Q: The target is an Mss4-like protein from Trichosporonaceae.

Target sequence: MEGLPAGYSQSDIMAALAAASQRPKPPTSSFADHSKHDLTVSGSFDGVPINARRLVCPRDGCGCVIVGPKVASWEECEGAILPHDATPFPPPGNTAYWRVDGGPYAFDNIGFSRNVDATLPAGAPGAGGKVKWLICAECDIGPIGWTTEGGQSSWVAADRVRYGEAPTPTSK

Starting minibinder: GEEFTEDERQFLESMRRQLEEFREELERQGGSPTAQAILAAMFLERLVRRIYRHNRDVIPPSEEAVERIAEALRAELQ

Here is the predicted structure of the unmutated complex.
């Protein structure tokens, strides 16, 4: 079992996993459930809308957080940028994207397509160079977005992630 | 001392935040202290593995830096 912690018995580990599997996962919602207003707050410095909610892996049963709140900027761009054929995603019904700056460490969880570079259509954000497709590093579902070479800026399709609940008060 | 570069520090802070959020969720679920400790340790190791997966395709911290970060976070779980 990869990732098992040192210093605990196998029976304790199995009991912990069994207990965890009995708990319901936090709820998530789809892009279609929300308006832009529901998904954004104003950014402090430039008024650019930033994500109000966590962006969560779209695969049922995974639920990893891709981007934490107040990290990504809302952008809109026309045109079909991401492939949908042979993907689990429907054709895009919206042109909204979350721009993530600051490199791969700005994500809570992200992976890149290995051994494949893509070239974006002219006019797409980050166009003019090669890009990589973004995937969930936990379950490999994708493409959910793209990143520029070097990973300094990335765009996540708003309709290819799910959304966490509004930030919870400090109650634990 | 174990100084971290700016990128390494940002990575450490991101992992610490994710670990703290996960631990808060474990507390809400109300499991035993032993189960909470085990699940937190397993989550940390998944965070470490996630970064190792990315190490080859983007310019992430070195494996040595990731291990130093992981050790710092493991110590915080004690």
């Amino acid at each position: 079992m990869e990732g098992l912690p040192a210093g605990y018995s196998q029976s304790d580990i199995m009991a912990a996993l069994a207990a965890a599997s009995q708990r319901p996962k936090p709820p998530t919602s789809s892009f279609a459930d929300h308006s832009k207003h529901d998904l954004t707050v104003s950014g402090s410095f430039d008024g650019v809308p930033i994500n109000a909610r966590r962006l969560v892996c779209p695969r049922d049963g995974c639920g990893c957080v891709i981007v934490g709140p107040k990290v990504a900027s809302w952008e809109e761009c026309e045109g079909a940028i991401l492939p949908h054929d042979a993907t689990p995603f429907p054709p895009p019904g919206n042109t909204a994207y979350w721009r993530v700056d600051g490199g791969p460490y700005a994500f809570d969880n992200i992976g890149f397509s290995r051994n494949v570079d893509a070239t974006l259509p002219a006019g797409a954000p980050g166009a003019g160079g090669k890009v990589k497709w973004l995937i969930c590093a936990e379950c490999d579902i994708g493409p959910i977005g793209w990143t520029t070479e070097g990973g300094q800026s990335s765009w996540v399709a708003a309709d290819r992630v799910r959304y966490g609940e509004a930030p919870t008060p400090t109650s634990k | 001392g174990e100084e971290f570069t700016e990128d390494e520090r940002q990575f450490l802070e991101s992992m610490r935040r994710q670990l703290e959020e996960f631990r808060e969720e474990l507390e809400r679920q109300g499991g035993s202290p032993t189960a909470q400790a085990i699940l937190a340790a397993m989550f940390l190791e998944r965070l470490v593995r996630r970064i190792y997966r990315h190490n080859r395709d983007v310019i992430p911290p070195s494996e040595e830096a990731v291990e130093r970060i992981a050790e710092a976070l493991r110590a915080e779980l004690q």

A: All structures and binding outcomes here are computed, not measured.

Q: The start has no reliable pose to show contacts. Is E21R/F22Y/E25D in binder helix 1, with A35S in helix 2, predicted to be enhancing, neutral or detrimental for affinity?

A: Enhancing, so this becomes the running best. R21 forms a salt bridge with the target's D108, and D25 with its R54. S35 rests on target A16, while Y22 makes no lasting contact. The complementary charges probably help settle the pose.

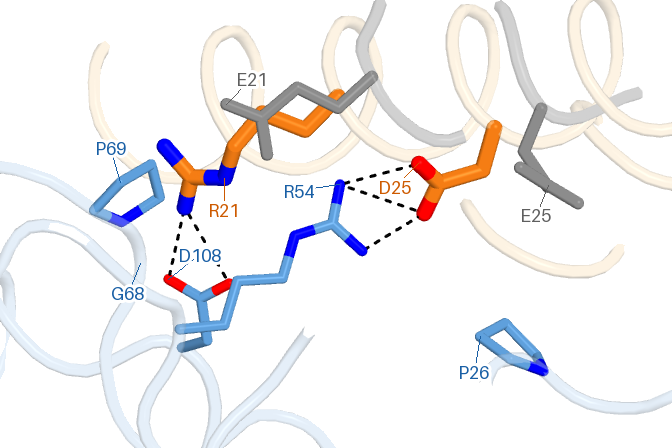
E21R and E25D near target R54, P69 and D108, with old side chains gray, new ones orange and target residues blue. Here and below, any dashes link polar atoms that lie close in one sampled model; a bond that most other predictions lack is treated as absent in the text.

Q: In helix 1, Q10 lies against target Y105, and R21 touches P69 and pairs with D108. Briefly: Q10R/R21A and predicted binding?

A: Impairs it, and the pose becomes uncertain. Alanine cannot make the salt bridge, a likely cause, though two residues change together.

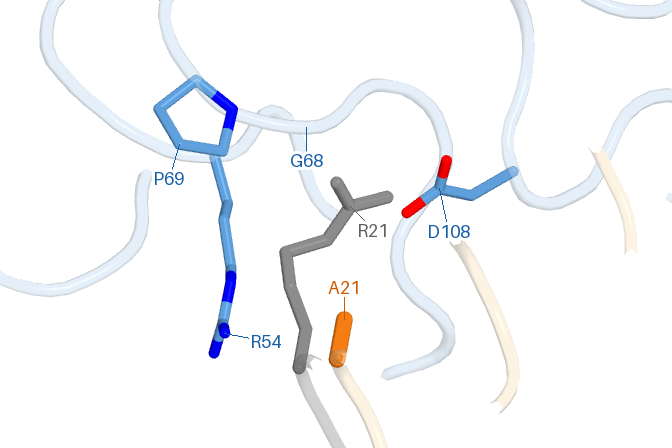
R21A near target R54, P69 and D108.

Q: Any predicted penalty from Q10R/G31I/R50K/A70I? Q10 touches target Y105, loop residue G31 grazes R23, and R50 in helix 2 contacts N109 and E138. A70 in helix 3 has no steady partner.

A: None; it's a bonus, and all four carry forward. R10 keeps Y105 and hydrogen-bonds to the target's G102 backbone, as K50 does to the backbone of A137 and E138. I31 and I70 add little contact. No single change earns the credit, but tolerance of Q10R points to R21A as the earlier problem.

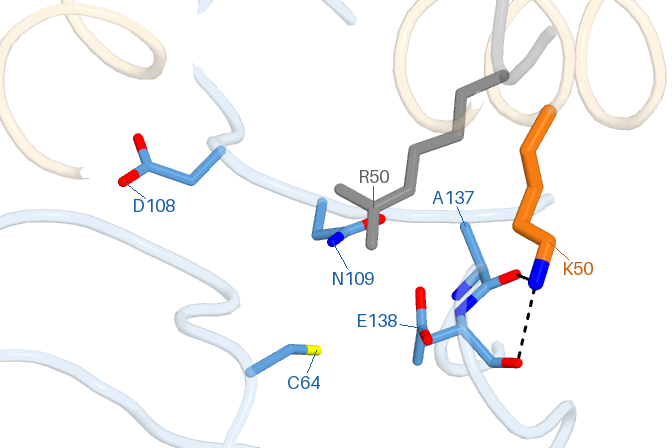
R50K near target N109, A137 and E138.

Q: Q29 in helix 1 hydrogen-bonds to the target's R23. How would you classify the predicted effect of Q29D?

A: Enhancing, and it is kept. D29 makes a salt bridge with R23, and binder I31 now settles against target A19 and R23. A negative charge probably suits this arginine better than a neutral amide does.

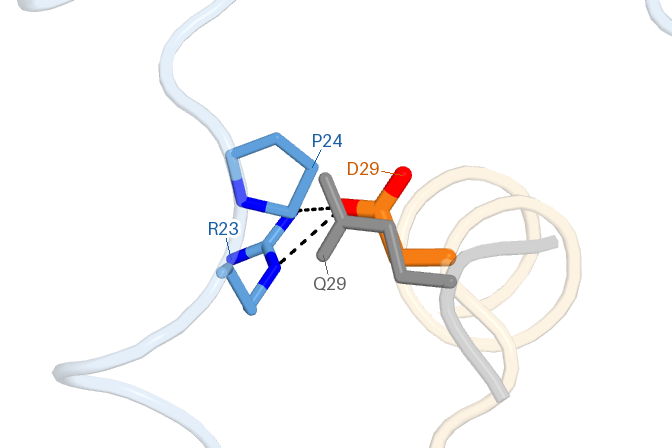
Q29D beside target R23 and P24.

Q: In helix 2, K50 pairs with target E138 and I51 skims D108 to I110. In the following loop, I59 sits on target P104 and Y105, and P61 brushes Y105. What does K50R/I51L/I59F/P61I do to modelled binding?

A: Essentially nothing, so the running best stands. R50 keeps the salt bridge, L51 stays marginal, F59 covers the same pair and I61 leans on Y105. The new side chains seem mostly to repeat the old ones' work.

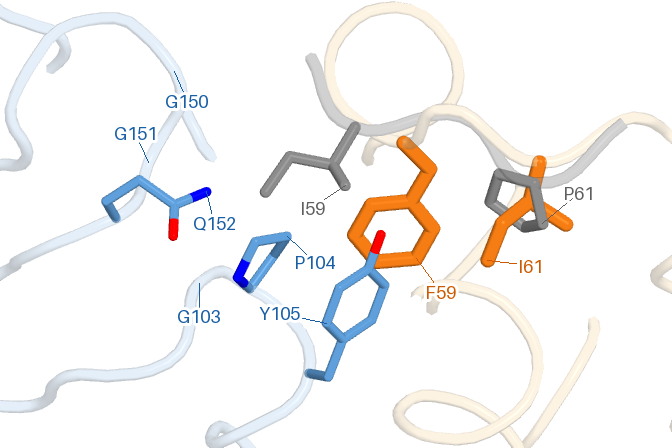
I59F and P61I near target P104 and Y105.

Q: I38 in helix 2 nestles among the target's Y8, D12, I13 and A16. Does I38W carry a predicted penalty?

A: Yes, a large one. W38 retains only Y8 and I13. Tryptophan is probably too bulky for a spot that isoleucine fits closely.

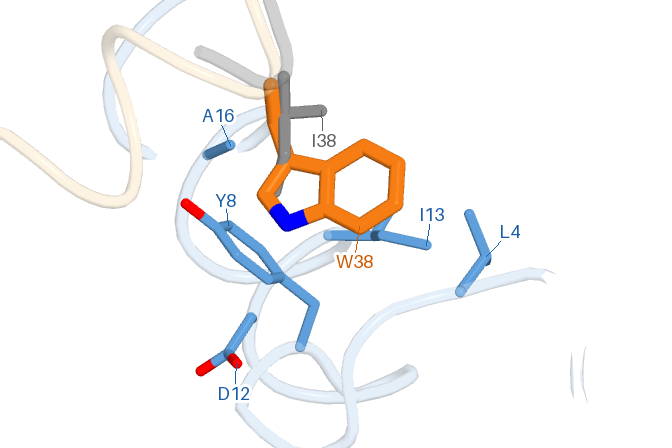
I38W among target Y8, D12, I13 and A16.

Q: In helix 1, R17 grazes target Y105 and R28 sits near the like-charged R23 and R54. In helix 2, H54 contacts target G111 and A137, and N55 touches P104. Classify R17F/R28E/H54V/N55F for predicted affinity.

A: Detrimental. F17 and E28 find no steady partners, V54 shifts to target P104, and F55 only brushes Y105. Losing the histidine's hydrogen bond to the A137 backbone may contribute.

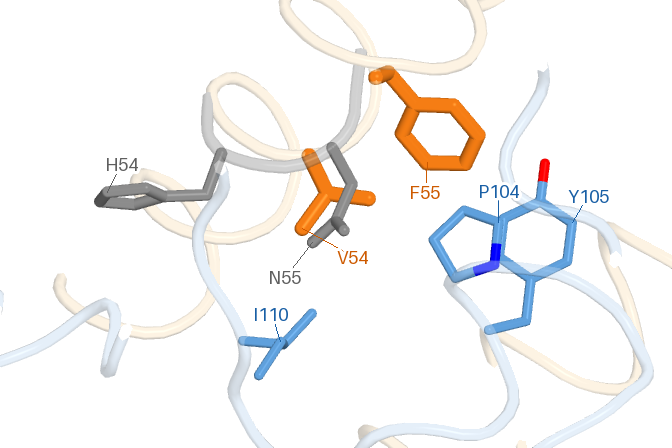
H54V and N55F near target P104, Y105 and I110, with the old binder laid onto the new pose.

Q: F11 and L26 in helix 1 touch target Y105 and R23, respectively. I38 fills its four-residue site, and N55 meets target P104. Briefly: F11Y/L26M/I38V/N55D and predicted binding?

A: Impairs it. Y11 and V38 keep their partners, but M26 and D55 make only glancing contact. Looser packing in several places could explain the loss.

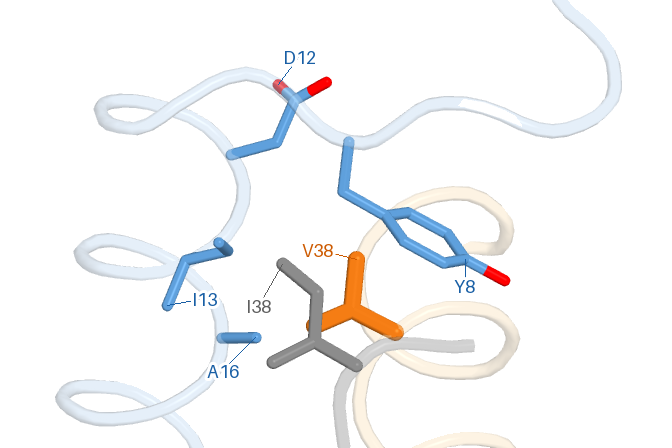
I38V among target Y8, D12, I13 and A16.

Q: In helix 2, S35 rests on target A16 and I51 skims D108 to I110. Any predicted cost to S35A/I51A?

A: None, and no bonus either, so neither is kept. A35 still meets A16, while A51 loses contact. The serine hydroxyl and the isoleucine's bulk both appear dispensable.

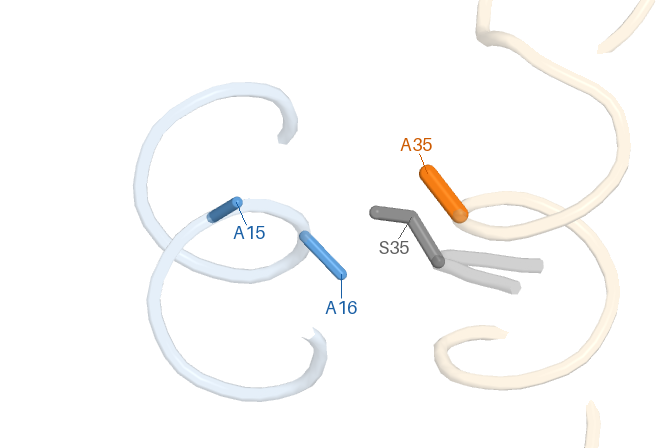
S35A beside target A15 and A16.

Q: F11 lies on target Y105, and loop residue I59 on P104 and Y105. Is F11Y/I59K predicted to be enhancing, neutral or detrimental?

A: Neutral, leaving the running best unchanged. Y11 holds Y105, but K59 has no steady partner. A new salt bridge from binder D57 to target K132 may offset that loss.

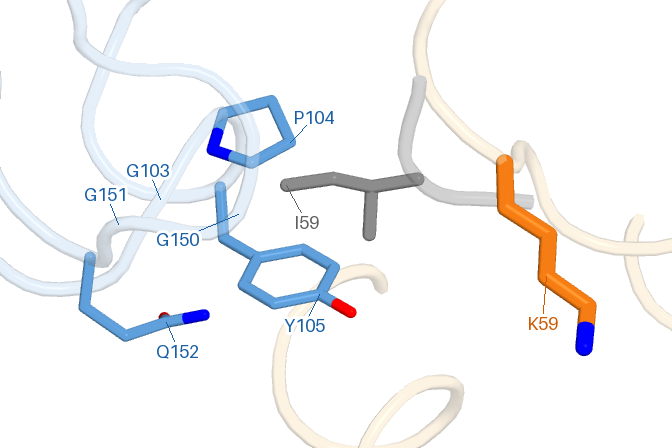
I59K near target P104 and Y105.

Q: L26 in helix 1 lies along target R23, and A41 in helix 2 touches P5. How does L26D/A41Q affect modelled binding?

A: It impairs it, although D26 forms a salt bridge with R23 and Q41 still touches P5. Binder I31 loses target A19. With D29 already serving R23, a second acid may be worth less than leucine's packing, though glutamine could also be responsible.

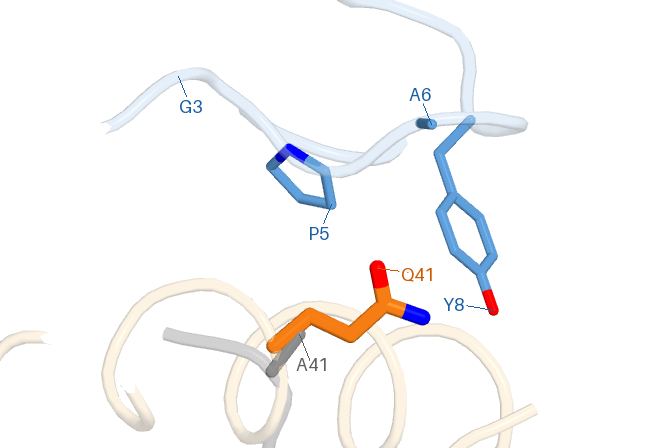
A41Q near target P5 and Y8.

Q: In helix 2, T34 touches target Y8 and D12, while H54 contacts G111 and A137. Is a penalty expected from T34I/H54K?

A: None; it's a gain, giving a new running best. I34 keeps both partners, and K54 forms a salt bridge with target D140. The added charge pair and more nonpolar surface against Y8 could both help.

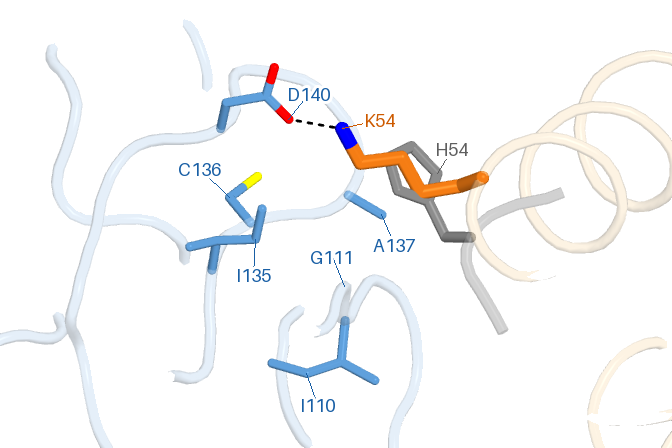
H54K near target G111, A137 and D140.

Q: R21 and D25 pair with target D108 and R54, I31 lies on A19 and R23, and N55 hydrogen-bonds to the I110 backbone. How does R21E/D25E/I31G/N55T classify in the predictions?

A: Strongly detrimental. E21 puts a negative charge beside target D108, E25 switches to R23, G31 loses contact, and T55 touches F112 without the old hydrogen bond. Charge repulsion probably compounds these losses.

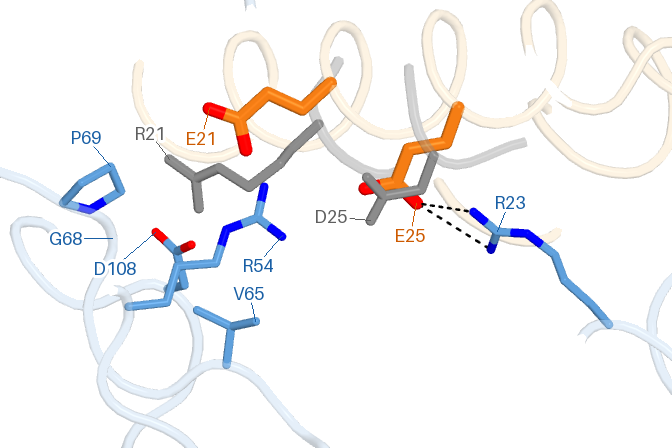
R21E and D25E near target R23, R54 and D108.

Q: S14 in helix 1 hydrogen-bonds to the target's Y105 backbone, and I34 touches Y8 and D12. Briefly: S14V/I34Y and predicted binding?

A: Impairs it badly. V14 still touches Y105 but has no hydroxyl to bond with. Y34 gains a hydrogen bond to target D12, yet binder I38 loses target P5. The missing hydroxyl, the bulky ring or both may be to blame.

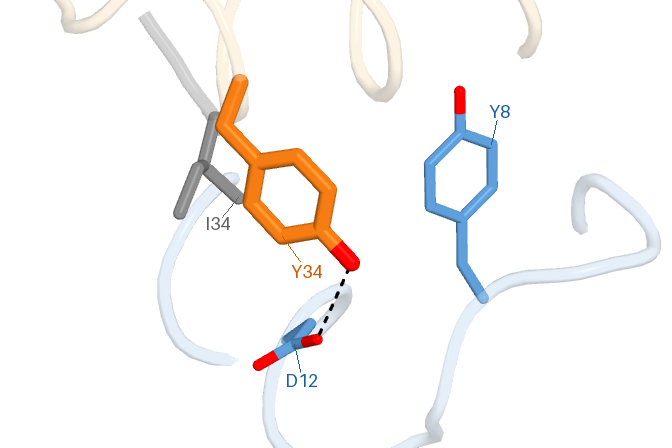
I34Y beside target Y8 and D12.

Q: M15 in helix 1 has no steady target contact, and A41 in helix 2 touches target P5. Any predicted penalty from M15I/A41L?

A: None; it's a bonus, and both carry forward. I15 makes no lasting contact either, while L41 lies on P5. Leucine plausibly covers the proline ring better, though an indirect effect of I15 is possible.

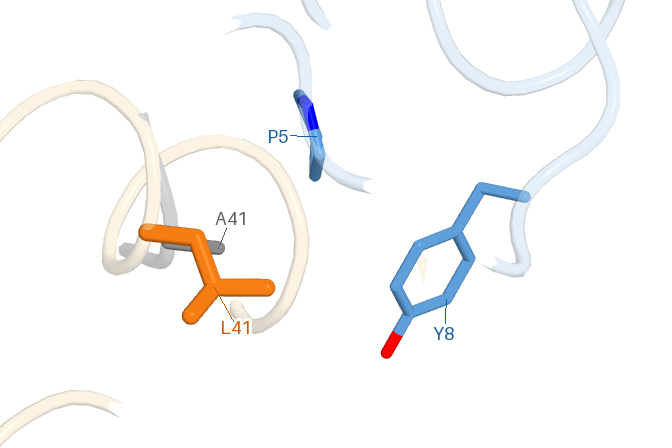
A41L near target P5 and Y8.

Q: A37 in helix 2 grazes target Y8. Classify the predicted effect of A37R.

A: Neutral, so it is not kept. R37 lies against Y8, but this extra contact apparently adds little.

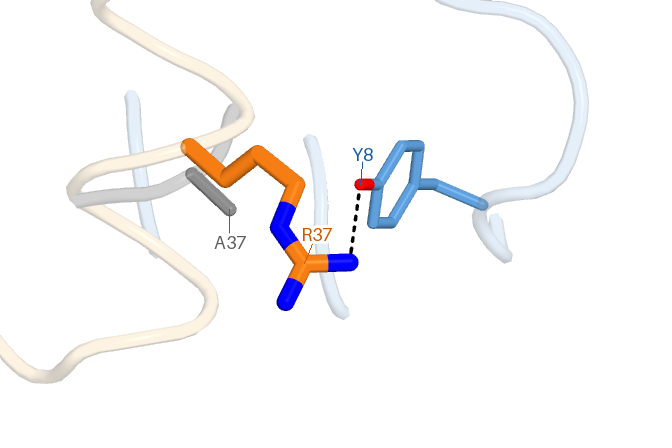
A37R beside target Y8.

Q: Which design is best overall?

A: The M15I/A41L variant, which includes all the changes kept before it. It has a confident pose and is predicted to bind far better than the start.

Final sequence: GEEFTEDERRFLESIRRQLERYREDLERDGISPISQAILALMFLERLVRKIYRKNRDVIPPSEEAVERIIEALRAELQ

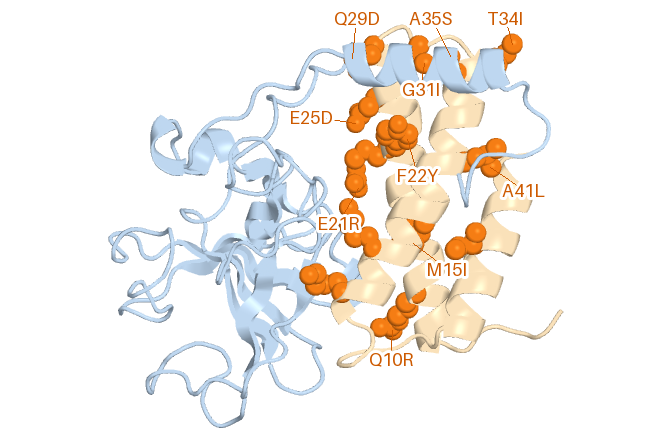
The final complex, with the target pale blue, the binder pale orange and side chains that differ from the start as orange spheres.

Q: What does this target want from a binder?

A: The predictions favor aliphatic side chains on helix 2, with I34, I38, L39, L41 and M42 covering the target's surface from P5 to A20. Binder L26 and I31 add packing around target R23.

They also favor matched charges: binder R21 with target D108, D25 with R54, D29 with R23, K50 with E138, K54 with D140 and D57 with R114. The binder's small polar S14 and N55 hydrogen-bond to the target's backbone, and its R10, F11 and I59 gather around target Y105.

The clearest thing to avoid is tryptophan at binder position 38. On evidence from combined changes, the predictions also disfavor losing R21, replacing L26 or N55, and pairing valine at 14 with tyrosine at 34. An added salt bridge or hydrogen bond may not repay disturbed packing nearby.